Researcher: The target is a BrnT family toxin from bacteria, with this sequence: MCVGQVVFEWNNEKNAKNKKKHGVDFEEAITIFFNMPLRVVFDPDHSEKEDRYIAIGISIKSRTLVVVHCESEDGKLVRIISARKATKNEAKILLGE

The starting binder is a nanobody: QVQLQESGGGLVAAGGSLRLSCAASGNNFRRYLMGWYRQAPGKERELVASIAGPIIIYYADSVKGRFTISRDNAKNTVYLAMASLKPEDTAVYYCAAADLSTRVIRLSSESAYDYWGQGTQVTVSS

Folding the sequences together gives this model.
Amino acid sequence: MCVGQVVFEWNNEKNAKNKKKHGVDFEEAITIFFNMPLRVVFDPDHSEKEDRYIAIGISIKSRTLVVVHCESEDGKLVRIISARKATKNEAKILLGE
Amino acid sequence: QVQLQESGGGLVAAGGSLRLSCAASGNNFRRYLMGWYRQAPGKERELVASIAGPIIIYYADSVKGRFTISRDNAKNTVYLAMASLKPEDTAVYYCAAADLSTRVIRLSSESAYDYWGQGTQVTVSS
Repeated sequence: MCVGQVVFEWNNEKNAKNKKKHGVDFEEAITIFFNMPLRVVFDPDHSEKEDRYIAIGISIKSRTLVVVHCESEDGKLVRIISARKATKNEAKILLGE
Repeated sequence: QVQLQESGGGLVAAGGSLRLSCAASGNNFRRYLMGWYRQAPGKERELVASIAGPIIIYYADSVKGRFTISRDNAKNTVYLAMASLKPEDTAVYYCAAADLSTRVIRLSSESAYDYWGQGTQVTVSS
């Protein structure tokens, strides 16, 4: 899926497993990137060519999600790794300063 | 730990363009949320734009569509390309960094940044 010059991608089998396990598909997950508030943390366990981030935001379905994703070094590819509903504590972090 | 140095400021006519650069020293540049702030005379410092990655970008409403933030991780450098400059864009512009490896940070946060450059003056003449 393309948004501007950025392509979102994922493994289809992982998307299906994520939906069964967490009730969140990756099509919903990527919608958090187009809303505010958005919070991010860098995950230090990363590959040489990709930066891994954990993002917390509000989806188009009005749910607070935690989305693990990687970004390519050239910045044109975002790969979704996993997504789930935020816990109550994580949702509080999104709303706080 | 990171040290930041801005460059590229100067005097430019209204409607003109400038590109600011911020060189970062130290390890782990990829782990920082990078931001550009400005402070006009008599005003409080305000966040202009921030970037962690290609989809993780924030712009203040006052600069959307005119300013572009970008980063080059190979050069440890963040840029602010400023176009359609107005006299009200006159300010000292500061580069700032927030460590994303230690805490969750809101992209629009004005209080999260721990490391600051010394600033570069941008003056837009009418």

Modeller: All structures here are computed, and so is every judgement that a mutation raises, lowers or preserves binding; none is measured.

Researcher: Numbering each chain sequentially, tell me whether histidine in place of the binder's Gly53, in CDR2, affects binding.

Modeller: It seems to: predicted binding weakens. Histidine puts a bulky ring where there was no side chain, but neither version settles into a reliable placement on the target, so contacts can't explain the loss. The starting sequence remains the current lead.

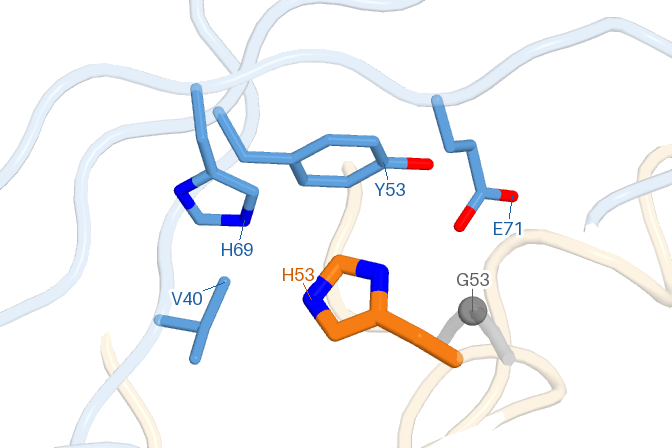
Histidine in place of binder Gly53 near target Val40, Tyr53, His69 and Glu71, with the old side chain gray, the new one orange and the target's residues blue. Each close-up shows one of several predicted models, with close polar atoms joined by dashes; some don't hold up in repeat predictions, and the text doesn't count them.

Researcher: Briefly: tyrosine in place of the binder's Leu100, in CDR3, and binding?

Modeller: Impairs it, in the prediction. Tyrosine is larger and more polar than leucine, but the binding arrangement is uncertain with either, so the cause is unclear. Leu100 stays.

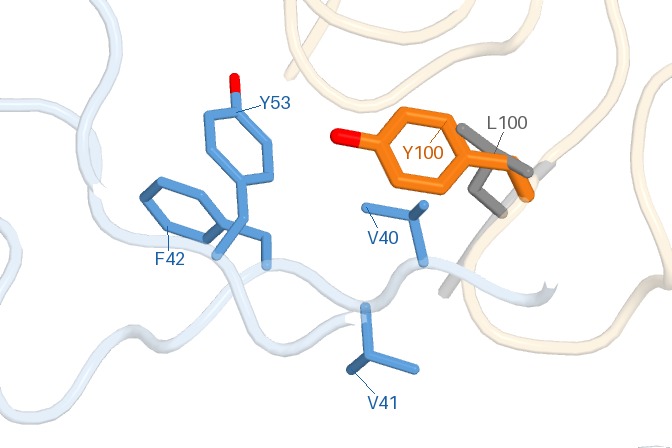
Tyrosine in place of binder Leu100 near target Val40, Val41, Phe42 and Tyr53, with the old binder laid onto the new pose.

Researcher: Where does the design with leucine in place of the binder's Arg106, also in CDR3, land relative to the current lead?

Modeller: Above it in predicted binding. The complex now takes a well-defined shape, with Leu106 against the target's Pro37 and Arg39. Arginine there may have been repelled by Arg39, whereas leucine can lie against the proline ring and the hydrocarbon stem of that arginine. This design becomes the current lead.

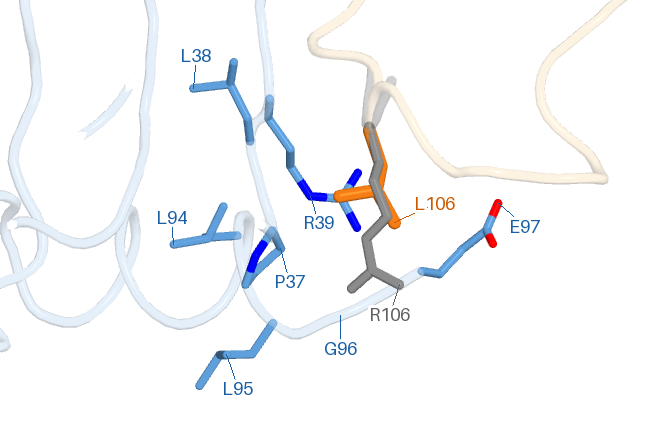
Leucine in place of binder Arg106, with target Pro37, Leu38, Arg39 and Leu94.

Researcher: Classify proline in place of that Leu106 as affinity-enhancing, affinity-reducing or neutral.

Modeller: Affinity-reducing, as modelled. Proline still meets the target's Arg39 but loses Pro37, and a new contact between the binder's Leu107 and the target's Met36 doesn't compensate. Proline's short reach and constrained backbone probably suit this stretch less well. Leu106 is kept.

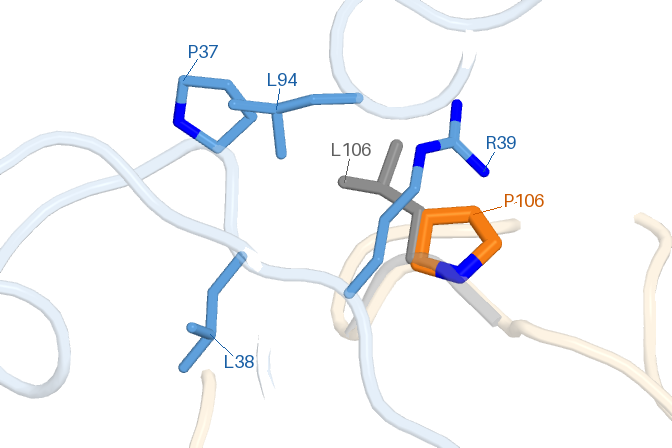
Proline in place of binder Leu106, with target Pro37, Leu38 and Arg39.

Researcher: Tell me whether leucine in place of the binder's Val104, in CDR3, affects binding.

Modeller: It seems to: predicted binding improves. Valine touches the target's Arg39 and Val41; leucine keeps those and also reaches the target's Val40 and Ile56. Elsewhere, the binder's Ser101 meets the target's Pro44, while its Leu107 stops resting on the target's Leu38. The extra reach across the target's strands plausibly helps, and Leu104 joins the current lead.

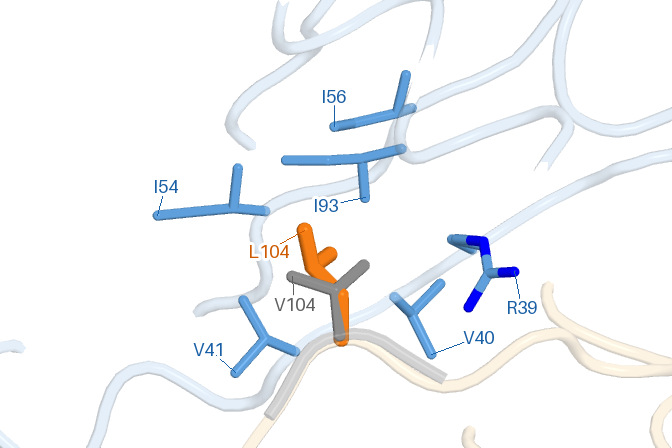
Leucine in place of binder Val104, with target Arg39, Val40, Val41 and Ile56.

Researcher: Briefly: glutamate in place of the binder's Ile55, in CDR2, and binding?

Modeller: The computed effect is to impair it. Isoleucine nestles among the target's Phe8, Phe33 and Val78. Glutamate occupies the same spot and adds a hydrogen bond to the target's His69, but that probably can't repay the cost of taking a charge out of water into such oily surroundings. Ile55 stays.

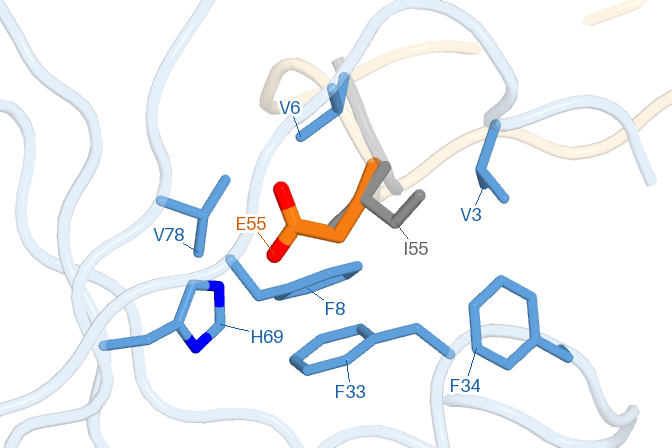
Glutamate in place of binder Ile55, with target Phe8, Phe33, His69 and Val78.

Researcher: Where does asparagine in place of the binder's Leu104 land relative to the current lead?

Modeller: On par, by prediction. Asparagine keeps the target's Val41, gives up its Val40 and Ile56, and hydrogen-bonds to its Arg39 instead of simply lying against it. The polar bond may offset the lost packing, so this position needn't be strictly hydrophobic. The current lead keeps Leu104.

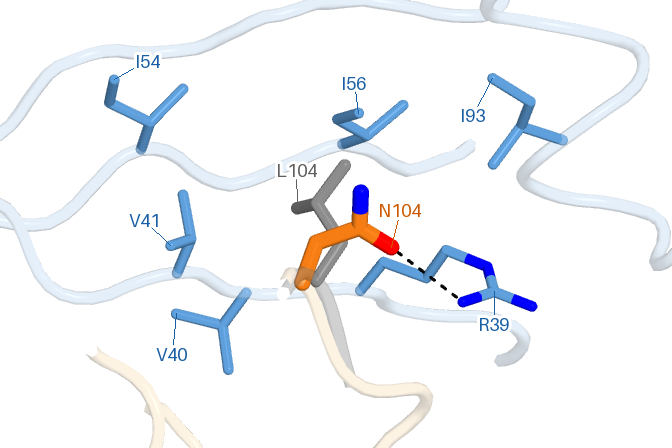
Asparagine in place of binder Leu104, with target Arg39, Val40, Val41 and Ile56.

Researcher: How would you classify arginine in place of the binder's Leu107, in CDR3?

Modeller: Strongly affinity-reducing, in the prediction. Leucine lies against the target's Met36 and Val40, and its backbone hydrogen-bonds to that of the target's Leu38. With arginine, the binder no longer has a dependable placement. A long, charged side chain likely fits this nonpolar patch badly and may unsettle the backbone pairing too. Leu107 stays.

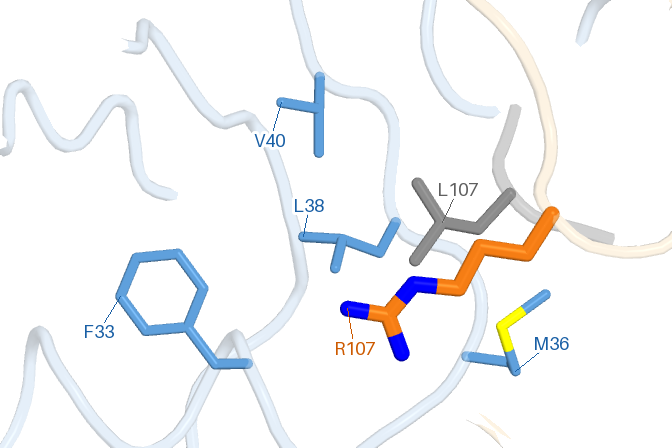
Arginine in place of binder Leu107, with target Phe33, Met36, Leu38 and Val40.

Researcher: Does lysine in place of the binder's Ser111, further along CDR3, affect binding?

Modeller: It doesn't appear to, as modelled. Serine only grazes the target's Glu97, and lysine makes no lasting contact despite its opposite charge. The binder's Ser101 also slips off the target's Pro44. Position 111 seems peripheral, and the current lead is unchanged.

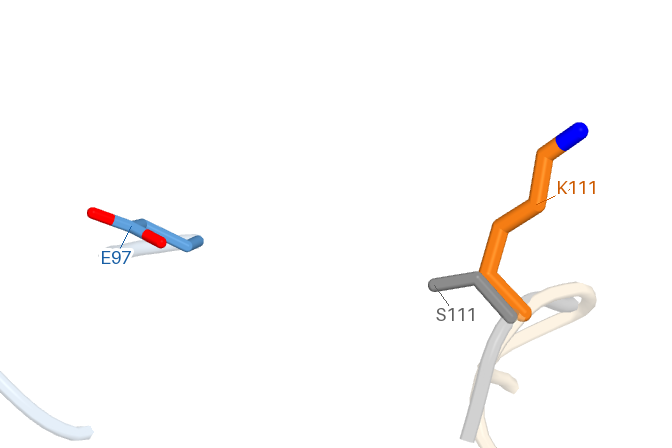
Lysine in place of binder Ser111, with target Glu97.

Researcher: Briefly: glutamine in place of the binder's Tyr58, in CDR2, and binding?

Modeller: Impairs it severely, by prediction. Both residues touch the target's Met36, so the contact partner alone doesn't explain the drop. An aromatic face may suit methionine better than a flexible amide does, or the ring may support the binder's own structure. Tyr58 is retained.

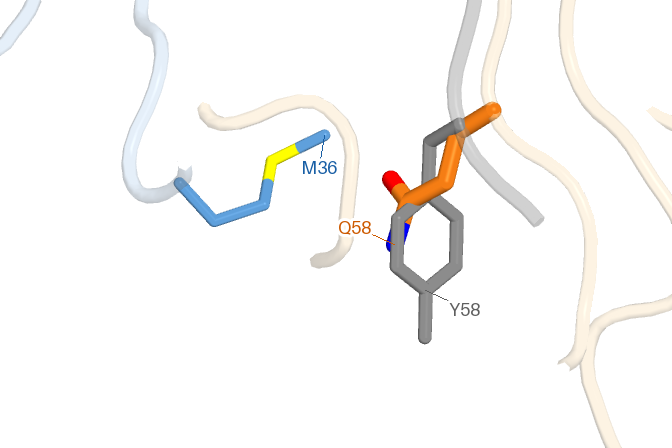
Glutamine in place of binder Tyr58, with target Met36.

Researcher: Where does tyrosine in place of the binder's Pro54, in CDR2, land?

Modeller: Above the current lead in computed binding. Proline rests against the target's Glu71 and Gly75. Tyrosine covers the target's Asp74 and Gly75, and the backbones of both Tyr54 and the binder's Ile55 now hydrogen-bond to Glu71. The binder's Ile56 also gains the target's Leu38, though its Ala52 loses a backbone bond to the target's Tyr53. Removing proline frees a backbone NH and may let the loop settle better, so the ring may be only part of the benefit. Tyr54 is carried forward.

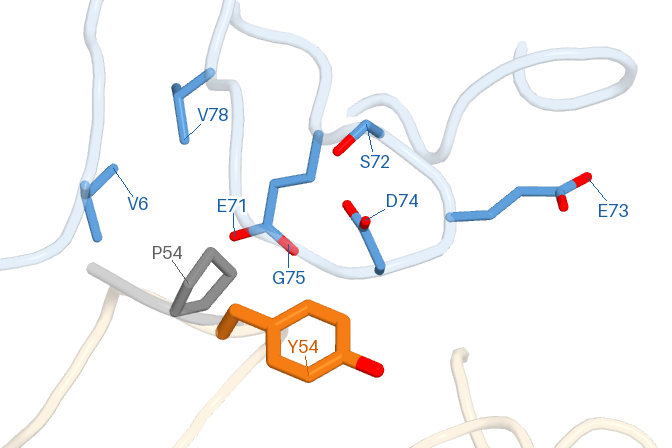
Tyrosine in place of binder Pro54, with target Glu71, Asp74 and Gly75.

Researcher: Classify methionine in place of the binder's Gly53.

Modeller: Predicted to be affinity-reducing. Glycine just brushes the target's Tyr53 and Glu71, while methionine presses against both and the target's His69. However, the binder's Ile55 loses its backbone bond to Glu71, and its Ile56 loses the target's Tyr53. The added bulk may nudge the loop out of position. Gly53 stays.

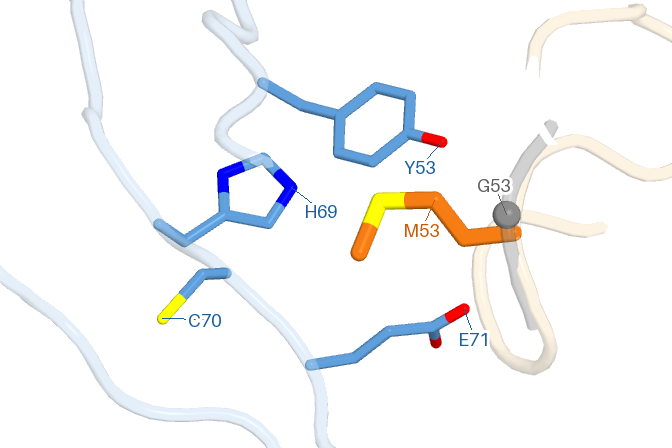
Methionine in place of binder Gly53, with target Tyr53, His69 and Glu71.

Researcher: Tell me whether tryptophan in place of the binder's Leu106 affects binding.

Modeller: It seems to: predicted binding weakens sharply. In the current lead, leucine leans on the target's Arg39. Tryptophan extends to the target's Leu94 and Gly96 as well, and the binder's Leu107 regains the target's Leu38. Those gains don't account for a loss; perhaps the large ring fits only with strain. Leu106 remains.

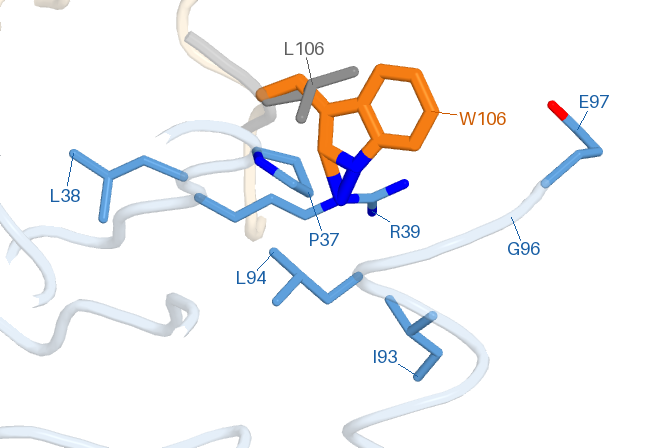
Tryptophan in place of binder Leu106, with target Arg39, Leu94 and Gly96.

Researcher: Briefly: alanine in place of the binder's Ile56, in CDR2, and binding?

Modeller: Improves it, in the prediction. Isoleucine contacts the target's Phe33, Leu38, Val40 and Tyr53, whereas alanine only skims Leu38 and Val40. Meanwhile the binder's Leu107 comes to rest on that same Leu38. Isoleucine may have crowded a spot where CDR2 and CDR3 converge, so trimming it could let its neighbours sit better. Ala56 enters the current lead.

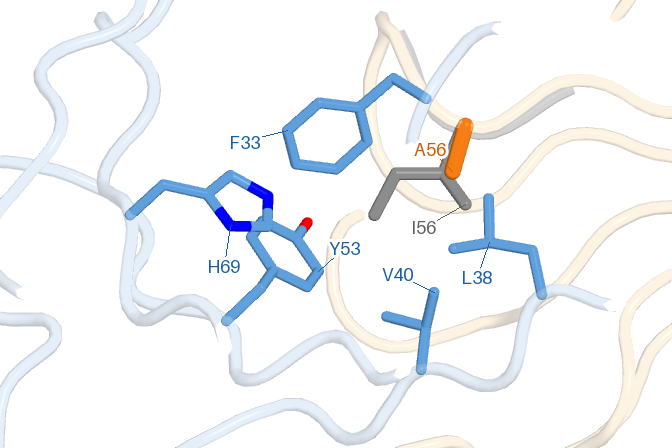
Alanine in place of binder Ile56, with target Phe33, Leu38, Val40 and Tyr53.

Researcher: Where does tyrosine in place of the binder's Leu106 land?

Modeller: Far below the current lead in predicted binding. Both side chains meet the target's Pro37 and Arg39, and the binder's Ser101 even picks up the target's Pro44. The contacts leave the drop unexplained, though the tryptophan result also suggests that aromatic rings fit poorly here. Leu106 is kept.

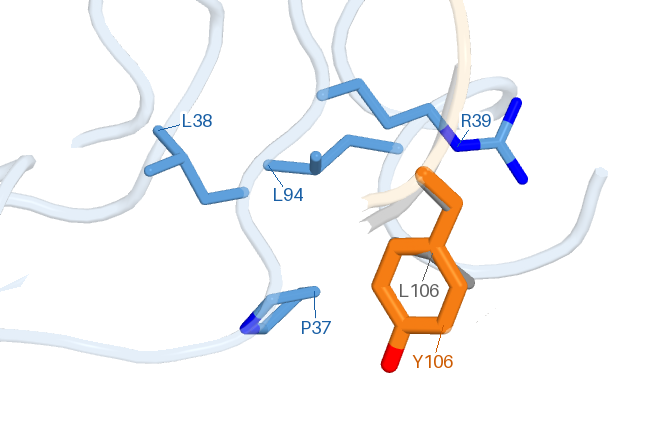
Tyrosine in place of binder Leu106, with target Pro37, Arg39 and Leu94.

Researcher: Classify isoleucine in place of that same Leu106.

Modeller: Strongly affinity-reducing, as computed. Isoleucine keeps the target's Pro37 and Arg39, but over in CDR2 the binder's Ile55 loses the target's Val78. Isoleucine matches leucine in size but branches nearer the backbone, which might shift how the binder sits. Shape seems to matter here beyond hydrophobicity, and leucine stays.

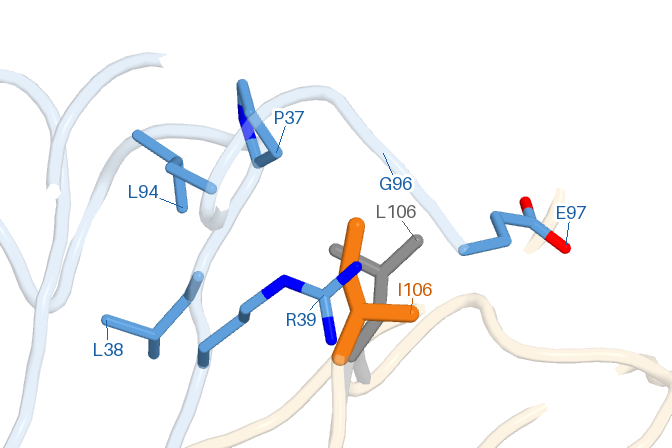
Isoleucine in place of binder Leu106, with target Pro37, Arg39 and Leu94.

Researcher: Does lysine in place of the binder's Gly53 affect binding?

Modeller: It seems to: modelled binding weakens greatly. Where glycine hardly meets the target's Tyr53 and Glu71, lysine lies against both and hydrogen-bonds to the target's His69. The binder's Ser101 and Leu107 gain the target's Phe42 and Met36 respectively, but its Arg30 loses Phe42. With histidine and methionine also faring worse, the likely problem is too little room, or a backbone that needs glycine's flexibility. Gly53 remains.

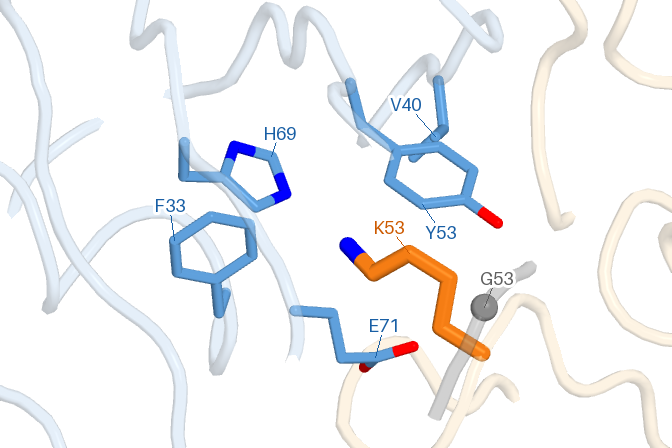
Lysine in place of binder Gly53, with target Tyr53, His69 and Glu71.

Researcher: Briefly: alanine in place of the binder's Ser101, in CDR3, and binding?

Modeller: No appreciable predicted effect. Serine lightly touches the target's Phe42 and Pro44, and alanine grazes only Phe42. The hydroxyl apparently contributes little, and the current lead keeps serine.

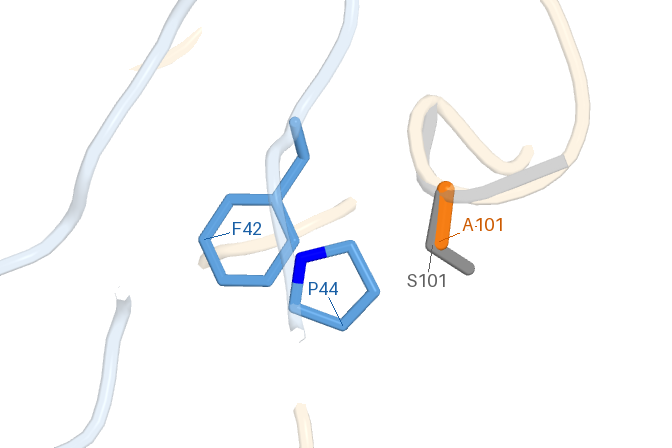
Alanine in place of binder Ser101, with target Phe42 and Pro44.

Researcher: Where does isoleucine in place of the binder's Leu104 land?

Modeller: On par with the current lead, as modelled. Both reach the target's Arg39, Val40, Val41 and Ile56. Leucine, isoleucine and asparagine are all slightly larger than valine, so size may count for more here than branching or polarity. Leu104 stays.

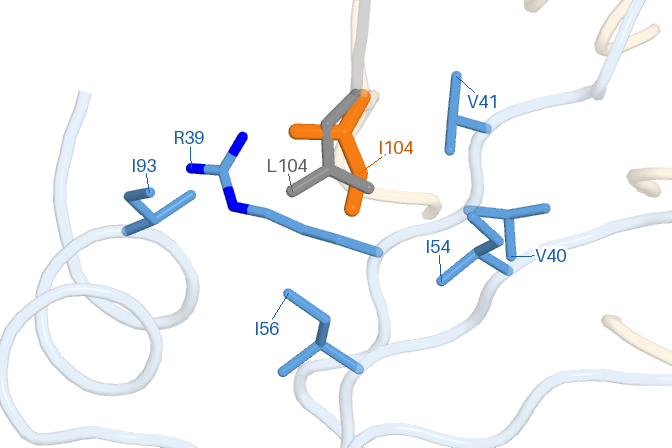
Isoleucine in place of binder Leu104, with target Arg39, Val40, Val41 and Ile56.

Researcher: Which design is best overall?

Modeller: The one carrying Tyr54, Ala56, Leu104 and Leu106. It is predicted to bind far better than the start, with a confidently modelled interface. Its sequence is: QVQLQESGGGLVAAGGSLRLSCAASGNNFRRYLMGWYRQAPGKERELVASIAGYIAIYYADSVKGRFTISRDNAKNTVYLAMASLKPEDTAVYYCAAADLSTRLILLSSESAYDYWGQGTQVTVSS

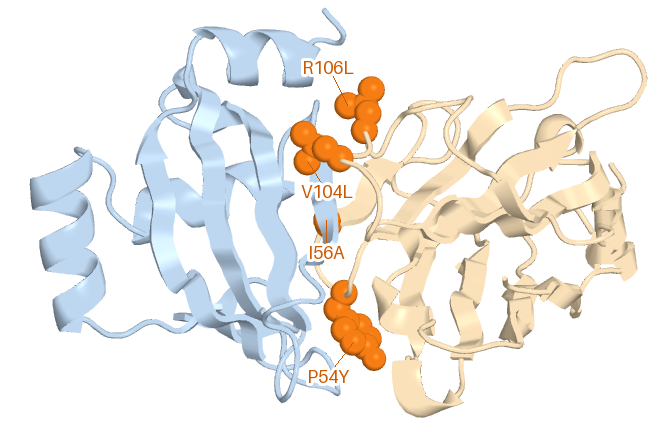
The whole final complex, with the target pale blue, the binder pale orange and the side chains that differ from the start as orange spheres.

Researcher: What does this target want from a binder?

Modeller: The predictions favor a CDR3 that pairs backbone to backbone with the target, joining binder Leu100, Ile105 and Leu107 to target Phe42, Val40 and Leu38 respectively. Along that stretch, they favor leucine at binder positions 100 and 107, a medium-sized side chain at 104, and specifically leucine at 106, against the target's Pro37 and Arg39.

In CDR2, they favor hydrophobic Ile55 among the target's Val6, Phe8, Phe33 and Val78, aromatic Tyr58 on the target's Met36, and Tyr54 with its backbone bonded to the target's Glu71. Small residues do best at binder positions 53 and 56. In CDR1, Arg30 forms a salt bridge with the target's Asp51 and joins Arg31 against the target's Phe42, though neither arginine was varied. Binder positions 101 and 111 tolerate the mutations tried.

The predictions argue against charge at binder positions 55 and 107, bulk at 53, and arginine, proline, isoleucine or aromatic rings at 106. Extra contacts alone are a poor guide: the favored side chains seem to be those that let both loops sit comfortably on the target together.